SepF is a cell division protein that helps anchor the division ring to the membrane, and the target here was the SepF of a member of the archaeal group Nitrososphaerota, possibly only one domain of it. The binder was an antibody Fv, a heavy-chain variable domain (HC) paired with a light-chain variable domain (LC), with each chain numbered sequentially from its first residue. All structures and outcomes below were computed, not measured, so experiments might show different effects on binding.

Target sequence: MGAAMSQDREPEKIFREIEEEVQKLLKEEKDRRREKTVIHYFGLKRGDNLLNDILDTAREDDVILVSFEDANLEDAKEKVSVLAKRIDEMGGKAYFIKWPTLLLMKKDVQLKIHR

Starting HC and LC sequences: VH: EVQLQESGPSLVKPSQTLSLTCSVTGDSITNNWWSWIRKFPGNKLEYMGYILTPGLINYHPSLKSRISITRDTSKNQYYLQLNSVTTEDTATYYCASWDLPVWGAGTTVTVSS VL: DIVLTQSPATLSVTPGDSVSLSCRASQSVSNYLHWYQQKSHESPRLLIKYATTLMSGIPSRFSGSGSGTDFTLSINSVETEDFGMYFCQQFDLDLSTFGGGTKLEIK

In silico complex, binder last:
Amino acid sequence: MGAAMSQDREPEKIFREIEEEVQKLLKEEKDRRREKTVIHYFGLKRGDNLLNDILDTAREDDVILVSFEDANLEDAKEKVSVLAKRIDEMGGKAYFIKWPTLLLMKKDVQLKIHR
Amino acid sequence: EVQLQESGPSLVKPSQTLSLTCSVTGDSITNNWWSWIRKFPGNKLEYMGYILTPGLINYHPSLKSRISITRDTSKNQYYLQLNSVTTEDTATYYCASWDLPVWGAGTTVTVSS
Amino acid sequence: DIVLTQSPATLSVTPGDSVSLSCRASQSVSNYLHWYQQKSHESPRLLIKYATTLMSGIPSRFSGSGSGTDFTLSINSVETEDFGMYFCQQFDLDLSTFGGGTKLEIK
């Protein structure tokens, strides 16, 4: 079959563009397969000042667990409220797994709940 | 001063869904954690659950299969839905803030055919 | 679930008596326990927060003690306005539970 005459009119150029896109997708998949997901765990005790560290970590990594160990309840409530607000501002989500553990996720992470 | 007021039906038939509204005044609903609590005949209190955001909700385990707590920030209200009610769900229902609690006045719901 | 057992179920007293109401938790709740008073047709009224802290506006004849699993609400010299139901509540960010209540009534 001779060259197909579409609106592009340049079949060899079309094949190169497709091949380039395929190679880009294959490289992204290969990089994704080699990259390990890092889950950060922060164990907060009473008086810890780690909110900025948690939020800085959330800017870079996808999944953070925060445990409120030995926390005064009013202090823990305040910190949960701050983290939930700041994660939402970043486009992420906050979930209770089970007290005392809060899950913070970036927007590209999906939580599936099986009941 | 924060004030909470429950509203909804006083009579619901068995197998139906009980739906209650809590209207919050004096503060934005986004600034606190909000609870539903009920008191049965015989003076037993049960903590039903609470909400902060759609992802930060907890329910009493015995109710988890049929309870839903939601909020509407544009109306400054939060809601209780309890599915498949029976006469055992007859109670006075309270909304309350979670922390140093401010309680609503309560609304009595009777489940009866 | 953490079970709170209040005792006695009913306490009959004369105004002027001093009384103690018990709340036992099935496992340690640290100091995360509140005491409430509820009179007929009213919402619960918080008396004591965190086991021992008297709420503003509550008469000083009320006091709370204990930690862990054993908690006591004390009323020194009961007044006629004190009759009604008393509840303990344990709470945390998981979920809270209430005791079964103690009815304080006139003898």

The site on SepF combined a helix with a neighboring strand and the loop after it. The helix offered the target's Leu73, Glu74, Ala76, Lys77, Val80 and Ser81, a mixture of greasy and charged side chains. Ala94 and Tyr95 lay on the strand, Phe96 and Trp99 in the loop, and Leu102 on the next strand. In the starting model, HC covered Lys77 and the strand while LC sat over Leu73, Glu74 and Trp99. Each variant below was compared with the incumbent, the best design up to that point.

The first variant carried HC p.Leu100Val, a swap in CDR-H3. Leu100 made no steady contact with the target. The swap was predicted to be harmless, and the incumbent stayed as it was. Val100 made no steady contact either, which fits a position where losing a little bulk costs nothing at the interface.

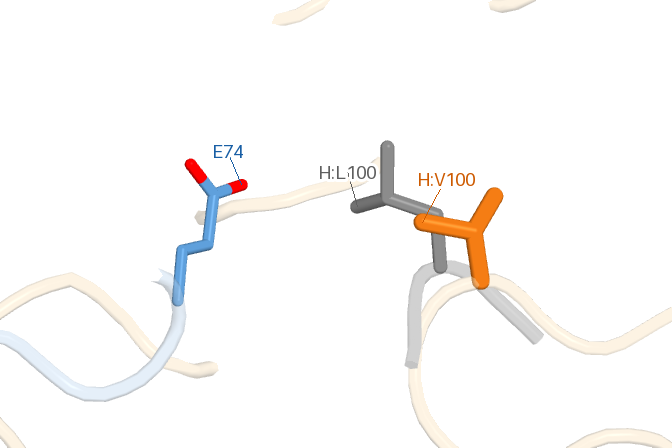
HC p.Leu100Val beside the target's Glu74, with the old side chain in gray, the new one in orange and target residues in blue. These views use one predicted model apiece and draw its polar contacts as dashes; the text goes by what most predictions agree on, which may be fewer bonds.

Two swaps came together in the next variant: HC p.Leu56Ser in CDR-H2 and LC p.Tyr50Arg in CDR-L2. Leu56 packed against the target's Ala94, Tyr95, Phe96 and Leu102, while Tyr50 packed on Glu74 and hydrogen-bonded to it. The pair was computed to be unfavorable and was dropped. Neither new side chain was placed reliably. Serine is small and polar where leucine had filled a greasy patch, which may have contributed, but the two effects cannot be separated.

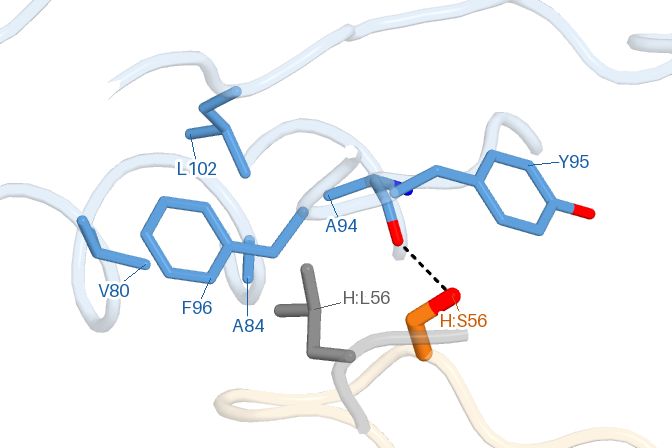
HC p.Leu56Ser near the target's Val80, Ala84, Ala94, Tyr95, Phe96 and Leu102.

HC position 56 was then changed alone, by p.Leu56Ile, with the same four target residues beneath the old leucine. This swap was predicted to be harmless, and the incumbent was kept. Ile56 still packed on Ala94, Phe96 and Leu102, though no longer on Tyr95. Isoleucine has the same size and greasiness as leucine, which probably explains the tie.

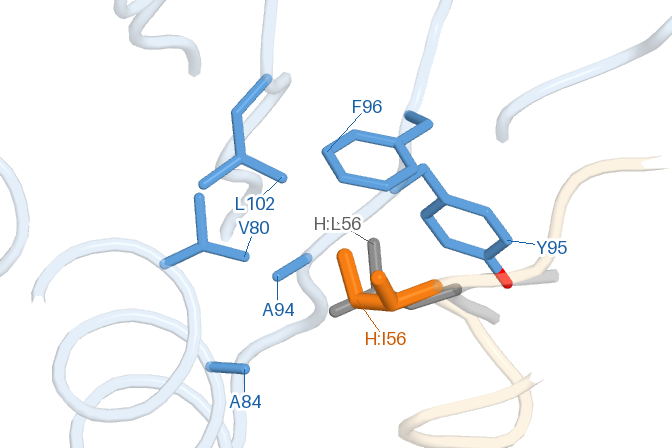
HC p.Leu56Ile near the target's Val80, Ala84, Ala94, Tyr95, Phe96 and Leu102.

The following variant tested HC p.Asp99Tyr in CDR-H3. Asp99 packed on the target's Lys77 and formed a salt bridge with it. Replacing it was computed to be strongly unfavorable, so Asp99 remained. The tyrosine had no trustworthy placement in the model. The likeliest reason is charge: tyrosine cannot supply the negative partner that Lys77 had in the aspartate.

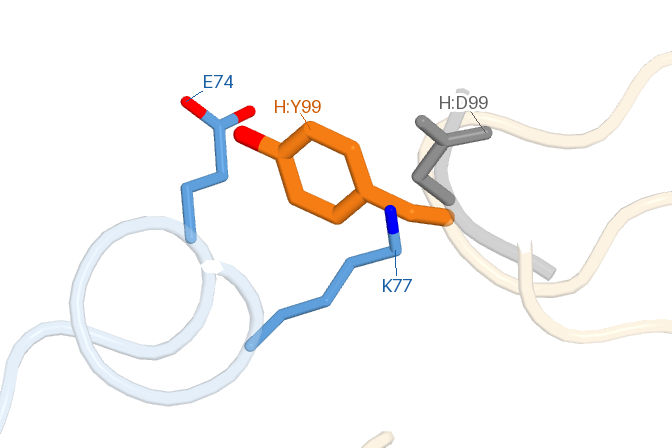
HC p.Asp99Tyr near the target's Glu74 and Lys77, with the variant laid onto the earlier design's pose.

With HC p.Leu56His, an aromatic but polar ring took the place of Leu56 over Ala94, Tyr95, Phe96 and Leu102. The swap was predicted to be harmful, and the incumbent did not change. Where the histidine settled could not be read with confidence. Its polarity probably suited this greasy patch less well than an aliphatic side chain did.

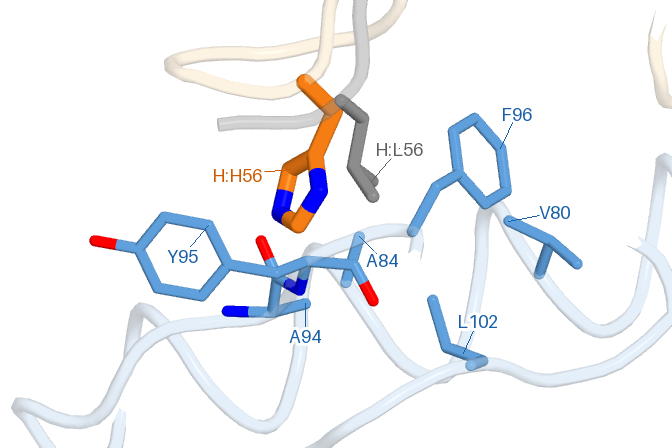
HC p.Leu56His near the target's Val80, Ala84, Ala94, Tyr95, Phe96 and Leu102, with the variant laid onto the earlier design's pose.

Another variant joined HC p.Ile57Val, in CDR-H2, to LC p.Asp92Tyr, in CDR-L3. Both old residues sat at the margin of the interface, Ile57 grazing the target's Phe96 and Asp92 grazing Leu73. Together the swaps were computed to be unfavorable and went no further. The model gave no dependable position for either new side chain, so the contacts do not explain the result or show which swap was responsible.

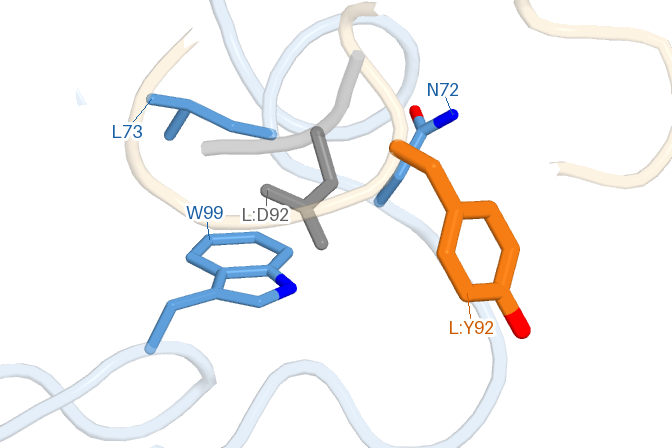
LC p.Asp92Tyr near the target's Asn72, Leu73 and Trp99.

Next, HC p.Gly55Glu in CDR-H2 was paired with LC p.Phe91Tyr in CDR-L3. Gly55 had only slight contact with the target's Ala94, Tyr95 and Phe96, whereas Phe91 packed on Leu73. The combination was predicted to be harmless, leaving the incumbent in place. Glu55 now packed on Lys93 and Tyr95, and Tyr91 still covered Leu73. Keeping an aromatic ring at LC 91 may have helped preserve that contact.

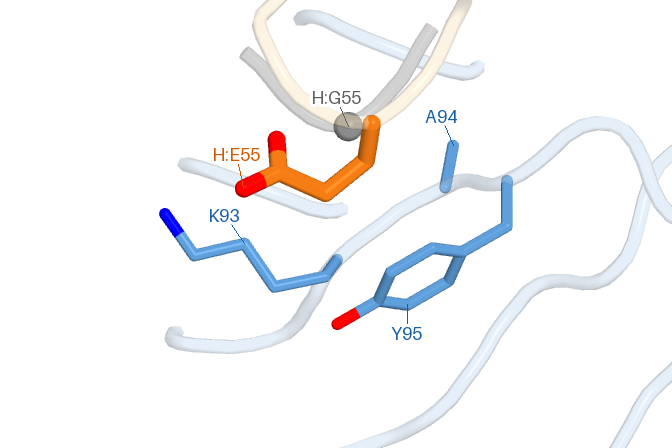
HC p.Gly55Glu near the target's Lys93, Ala94 and Tyr95.

HC p.Tyr50Leu, in CDR-H2, and LC p.Phe91Leu then removed two aromatic rings at once. HC Tyr50 had packed on the target's Phe96, and LC Phe91 on Leu73. This variant was predicted to be harmful and was rejected. Neither leucine was positioned with confidence. Loss of flat aromatic surface is a plausible reason, but the pair does not show which ring mattered more.

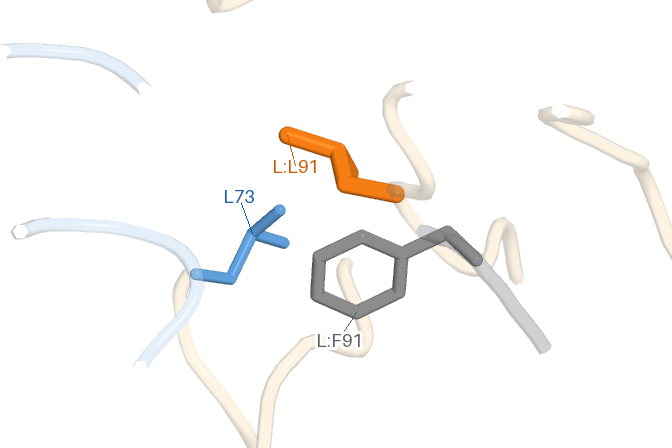
LC p.Phe91Leu near the target's Leu73.

HC position 55 was revisited on its own with p.Gly55Ser, the glycine having only brushed the target's Ala94, Tyr95 and Phe96. The swap was computed to be favorable, and this variant became the incumbent. Ser55 packed on Lys93, and its side chain hydrogen-bonded to the backbone of Ala94. Nearby, HC Leu52 now packed on Ser81, HC Thr53 on Ala84 and LC Leu93 on Phe96. The likely gain was a small polar group that glycine lacks.

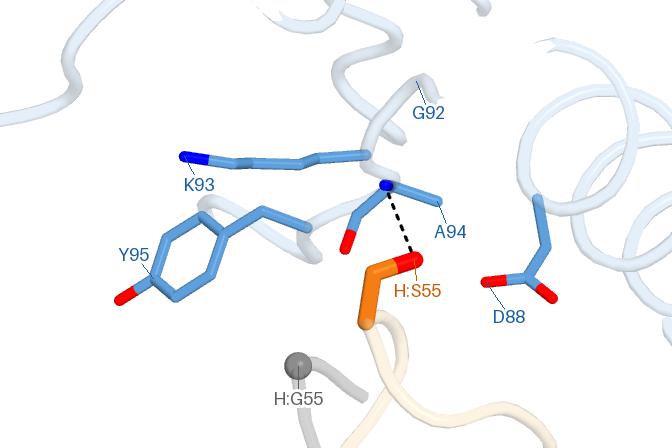
HC p.Gly55Ser near the target's Asp88, Gly92, Lys93, Ala94 and Tyr95.

On this new background, HC p.Leu56Gly was combined with HC p.Asp99Glu. Leu56 packed on the target's Ala94, Tyr95 and Phe96, and Asp99 packed on Lys77 and held its salt bridge. The pair was predicted to be harmful, and the incumbent was retained. Gly56 only grazed Ala94, while Glu99 kept the salt bridge but not the packing. HC Ser55 turned from Ala94 to Asp88, and LC Tyr50 lost its packing on Glu74. The missing side chain at 56 probably left greasy surface uncovered, though the share due to Glu99 is unknown.

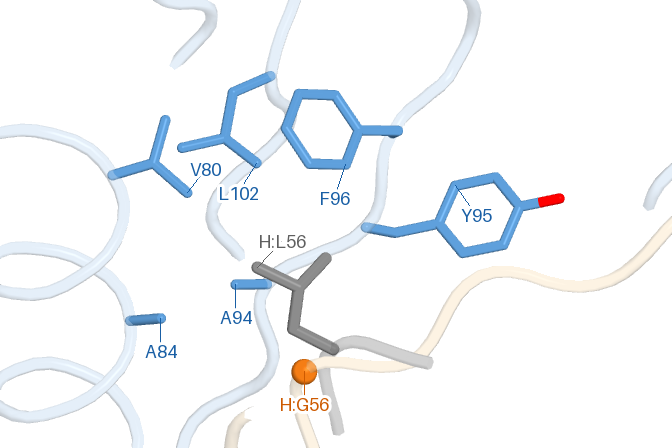
HC p.Leu56Gly near the target's Val80, Ala84, Ala94, Tyr95, Phe96 and Leu102.

HC p.Ile29Val in CDR-H1 and LC p.Asp94Met in CDR-L3 were tried together. Ile29 had no steady contact with the target; Asp94 packed on Trp99. The combination was predicted to be helpful and was carried forward as the incumbent. Val29 still touched nothing steadily, but Met94 packed on Phe96, Lys98 and Trp99. LC Lys49 also gained a salt bridge with Glu74, and LC Tyr50 reached Leu73. Methionine's long, greasy side chain suits the aromatic pair Phe96 and Trp99, although neither swap was tested alone.

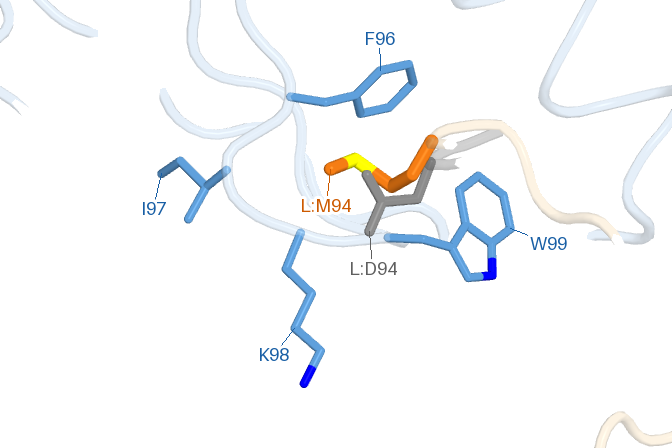
LC p.Asp94Met near the target's Phe96, Ile97, Lys98 and Trp99.

Two LC positions were trimmed in the next variant, by p.Tyr50Val and p.Leu93Gly. Tyr50 packed on the target's Leu73 and Glu74, and Leu93 reached Leu73, Ala76, Lys77, Val80, Phe96 and Trp99. The double swap was computed to be strongly unfavorable, so both old residues stayed. Val50 made no steady contact and Gly93 only skimmed Trp99. Loss of side-chain bulk at both positions is the probable cause, with the shares unresolved.

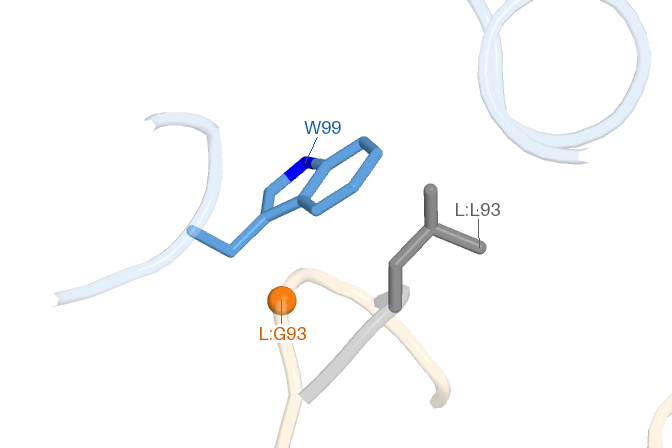
LC p.Leu93Gly near the target's Trp99, with the old binder laid onto the new pose.

HC p.Leu56Thr followed as a single swap, at a time when Leu56 packed on the target's Tyr95 and Phe96. It was predicted to be harmful, and the incumbent stood. Thr56 packed on Ala84 and Ala94 instead, and the side chain of HC Ser55 gave up the backbone of Ala94 for Asp88 and the backbone of Gly92. Threonine is smaller and more polar than leucine, which may be why it covered the aromatic residues less well.

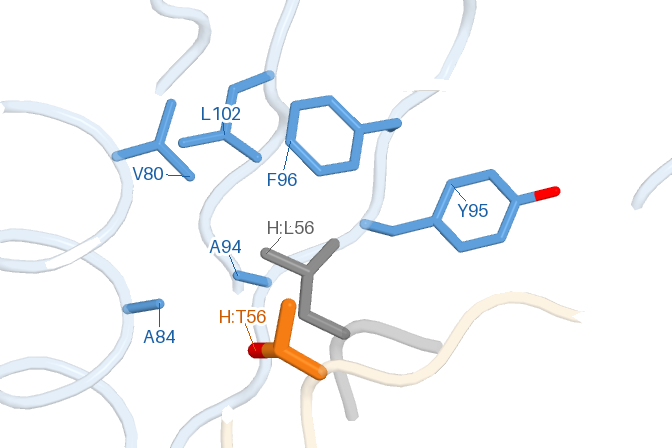
HC p.Leu56Thr near the target's Val80, Ala84, Ala94, Tyr95, Phe96 and Leu102.

HC p.Ser55Gln was then paired with LC p.Tyr50Leu. Ser55 packed on the target's Lys93 and hydrogen-bonded to the backbone of Ala94, and Tyr50 packed on Leu73 and Glu74. The outcome was computed to be strongly unfavorable, and neither swap was kept. Gln55 still packed on Lys93 but lost the hydrogen bond, Leu50 scarcely met Glu74, and LC Leu93 no longer packed on Val80. The larger side chain at 55 and the missing ring at 50 could each have contributed.

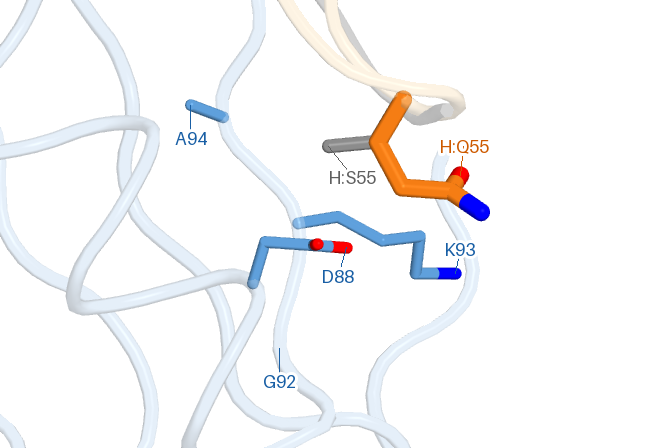
HC p.Ser55Gln near the target's Asp88, Gly92, Lys93 and Ala94.

Finally, two neighbors in CDR-H1 were changed together, by HC p.Asn31Ala and HC p.Asn32His. Each had only marginal contact, Asn31 with the target's Lys85 and Asn32 with Lys77. The pair was predicted to be helpful and became the incumbent. The backbone of Ala31 hydrogen-bonded to Lys85, while His32 made no steady contact. LC Met94 added Ile97, but HC Trp33 lost Phe96, HC Leu52 lost Ser81 and LC Lys49 lost its salt bridge with Glu74. With gains and losses so mixed, the contacts do not clearly explain the improvement.

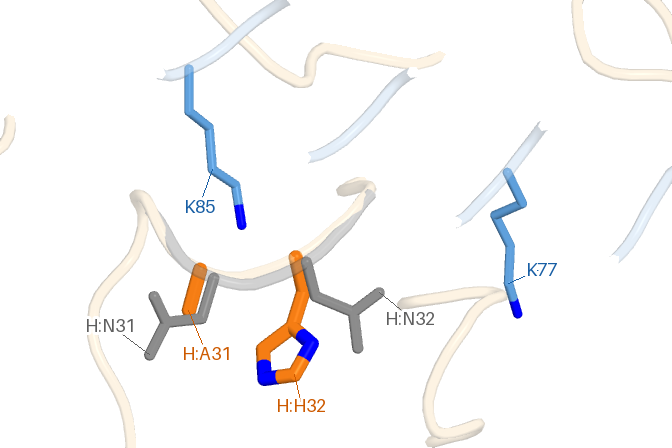
HC p.Asn31Ala and HC p.Asn32His near the target's Lys77 and Lys85.

That last variant was the best overall and was predicted to be far better than the starting design, with moderate confidence in its modelled interface. It combined HC p.Ile29Val, p.Asn31Ala, p.Asn32His and p.Gly55Ser with LC p.Asp94Met.

Final HC and LC sequences: VH: EVQLQESGPSLVKPSQTLSLTCSVTGDSVTAHWWSWIRKFPGNKLEYMGYILTPSLINYHPSLKSRISITRDTSKNQYYLQLNSVTTEDTATYYCASWDLPVWGAGTTVTVSS VL: DIVLTQSPATLSVTPGDSVSLSCRASQSVSNYLHWYQQKSHESPRLLIKYATTLMSGIPSRFSGSGSGTDFTLSINSVETEDFGMYFCQQFDLMLSTFGGGTKLEIK

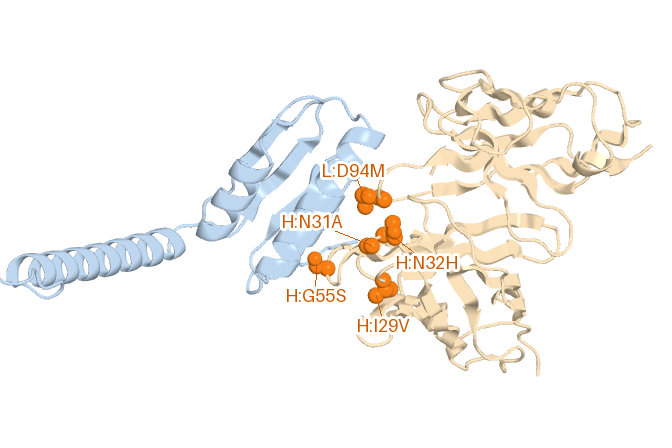
The whole final complex, with the target in pale blue, the binder in pale orange and the side chains that differ from the start as orange spheres.

Taken together, the predictions favored a binder that matched the greasy parts of this SepF site with greasy side chains and reserved polar or charged ones for a few definite partners. HC 56 was the clearest case. Over Ala94, Tyr95, Phe96 and Leu102 it needed a sizeable aliphatic side chain: leucine and isoleucine were equivalent, histidine and threonine were each harmful alone, and serine and glycine appeared only in harmful pairs. At HC 55, serine was favored over glycine, while glutamate brought no gain and glutamine fell in a strongly harmful pair, both alongside other swaps.

HC 99 called for a negative charge facing Lys77. Tyrosine was strongly harmful there, and glutamate remained untested by itself. The final model listed packing between Asp99 and Lys77 but no salt bridge, so the value of that bridge is uncertain. HC Trp33, which packed on Lys77 and Val80 and hydrogen-bonded to Ser81, was never varied, but its contacts argue for keeping it.

On LC, the models favored an aromatic residue at 91 over Leu73, a tyrosine at 50 near Glu74, a leucine at 93 filling the space between helix and loop, and a methionine at 94 against Phe96 and Trp99. The evidence for all four came from paired swaps and is therefore weaker. Above all, the predictions advised against small or polar replacements at HC 56, loss of the negative charge at HC 99, and cutting back LC 50 and LC 93 together.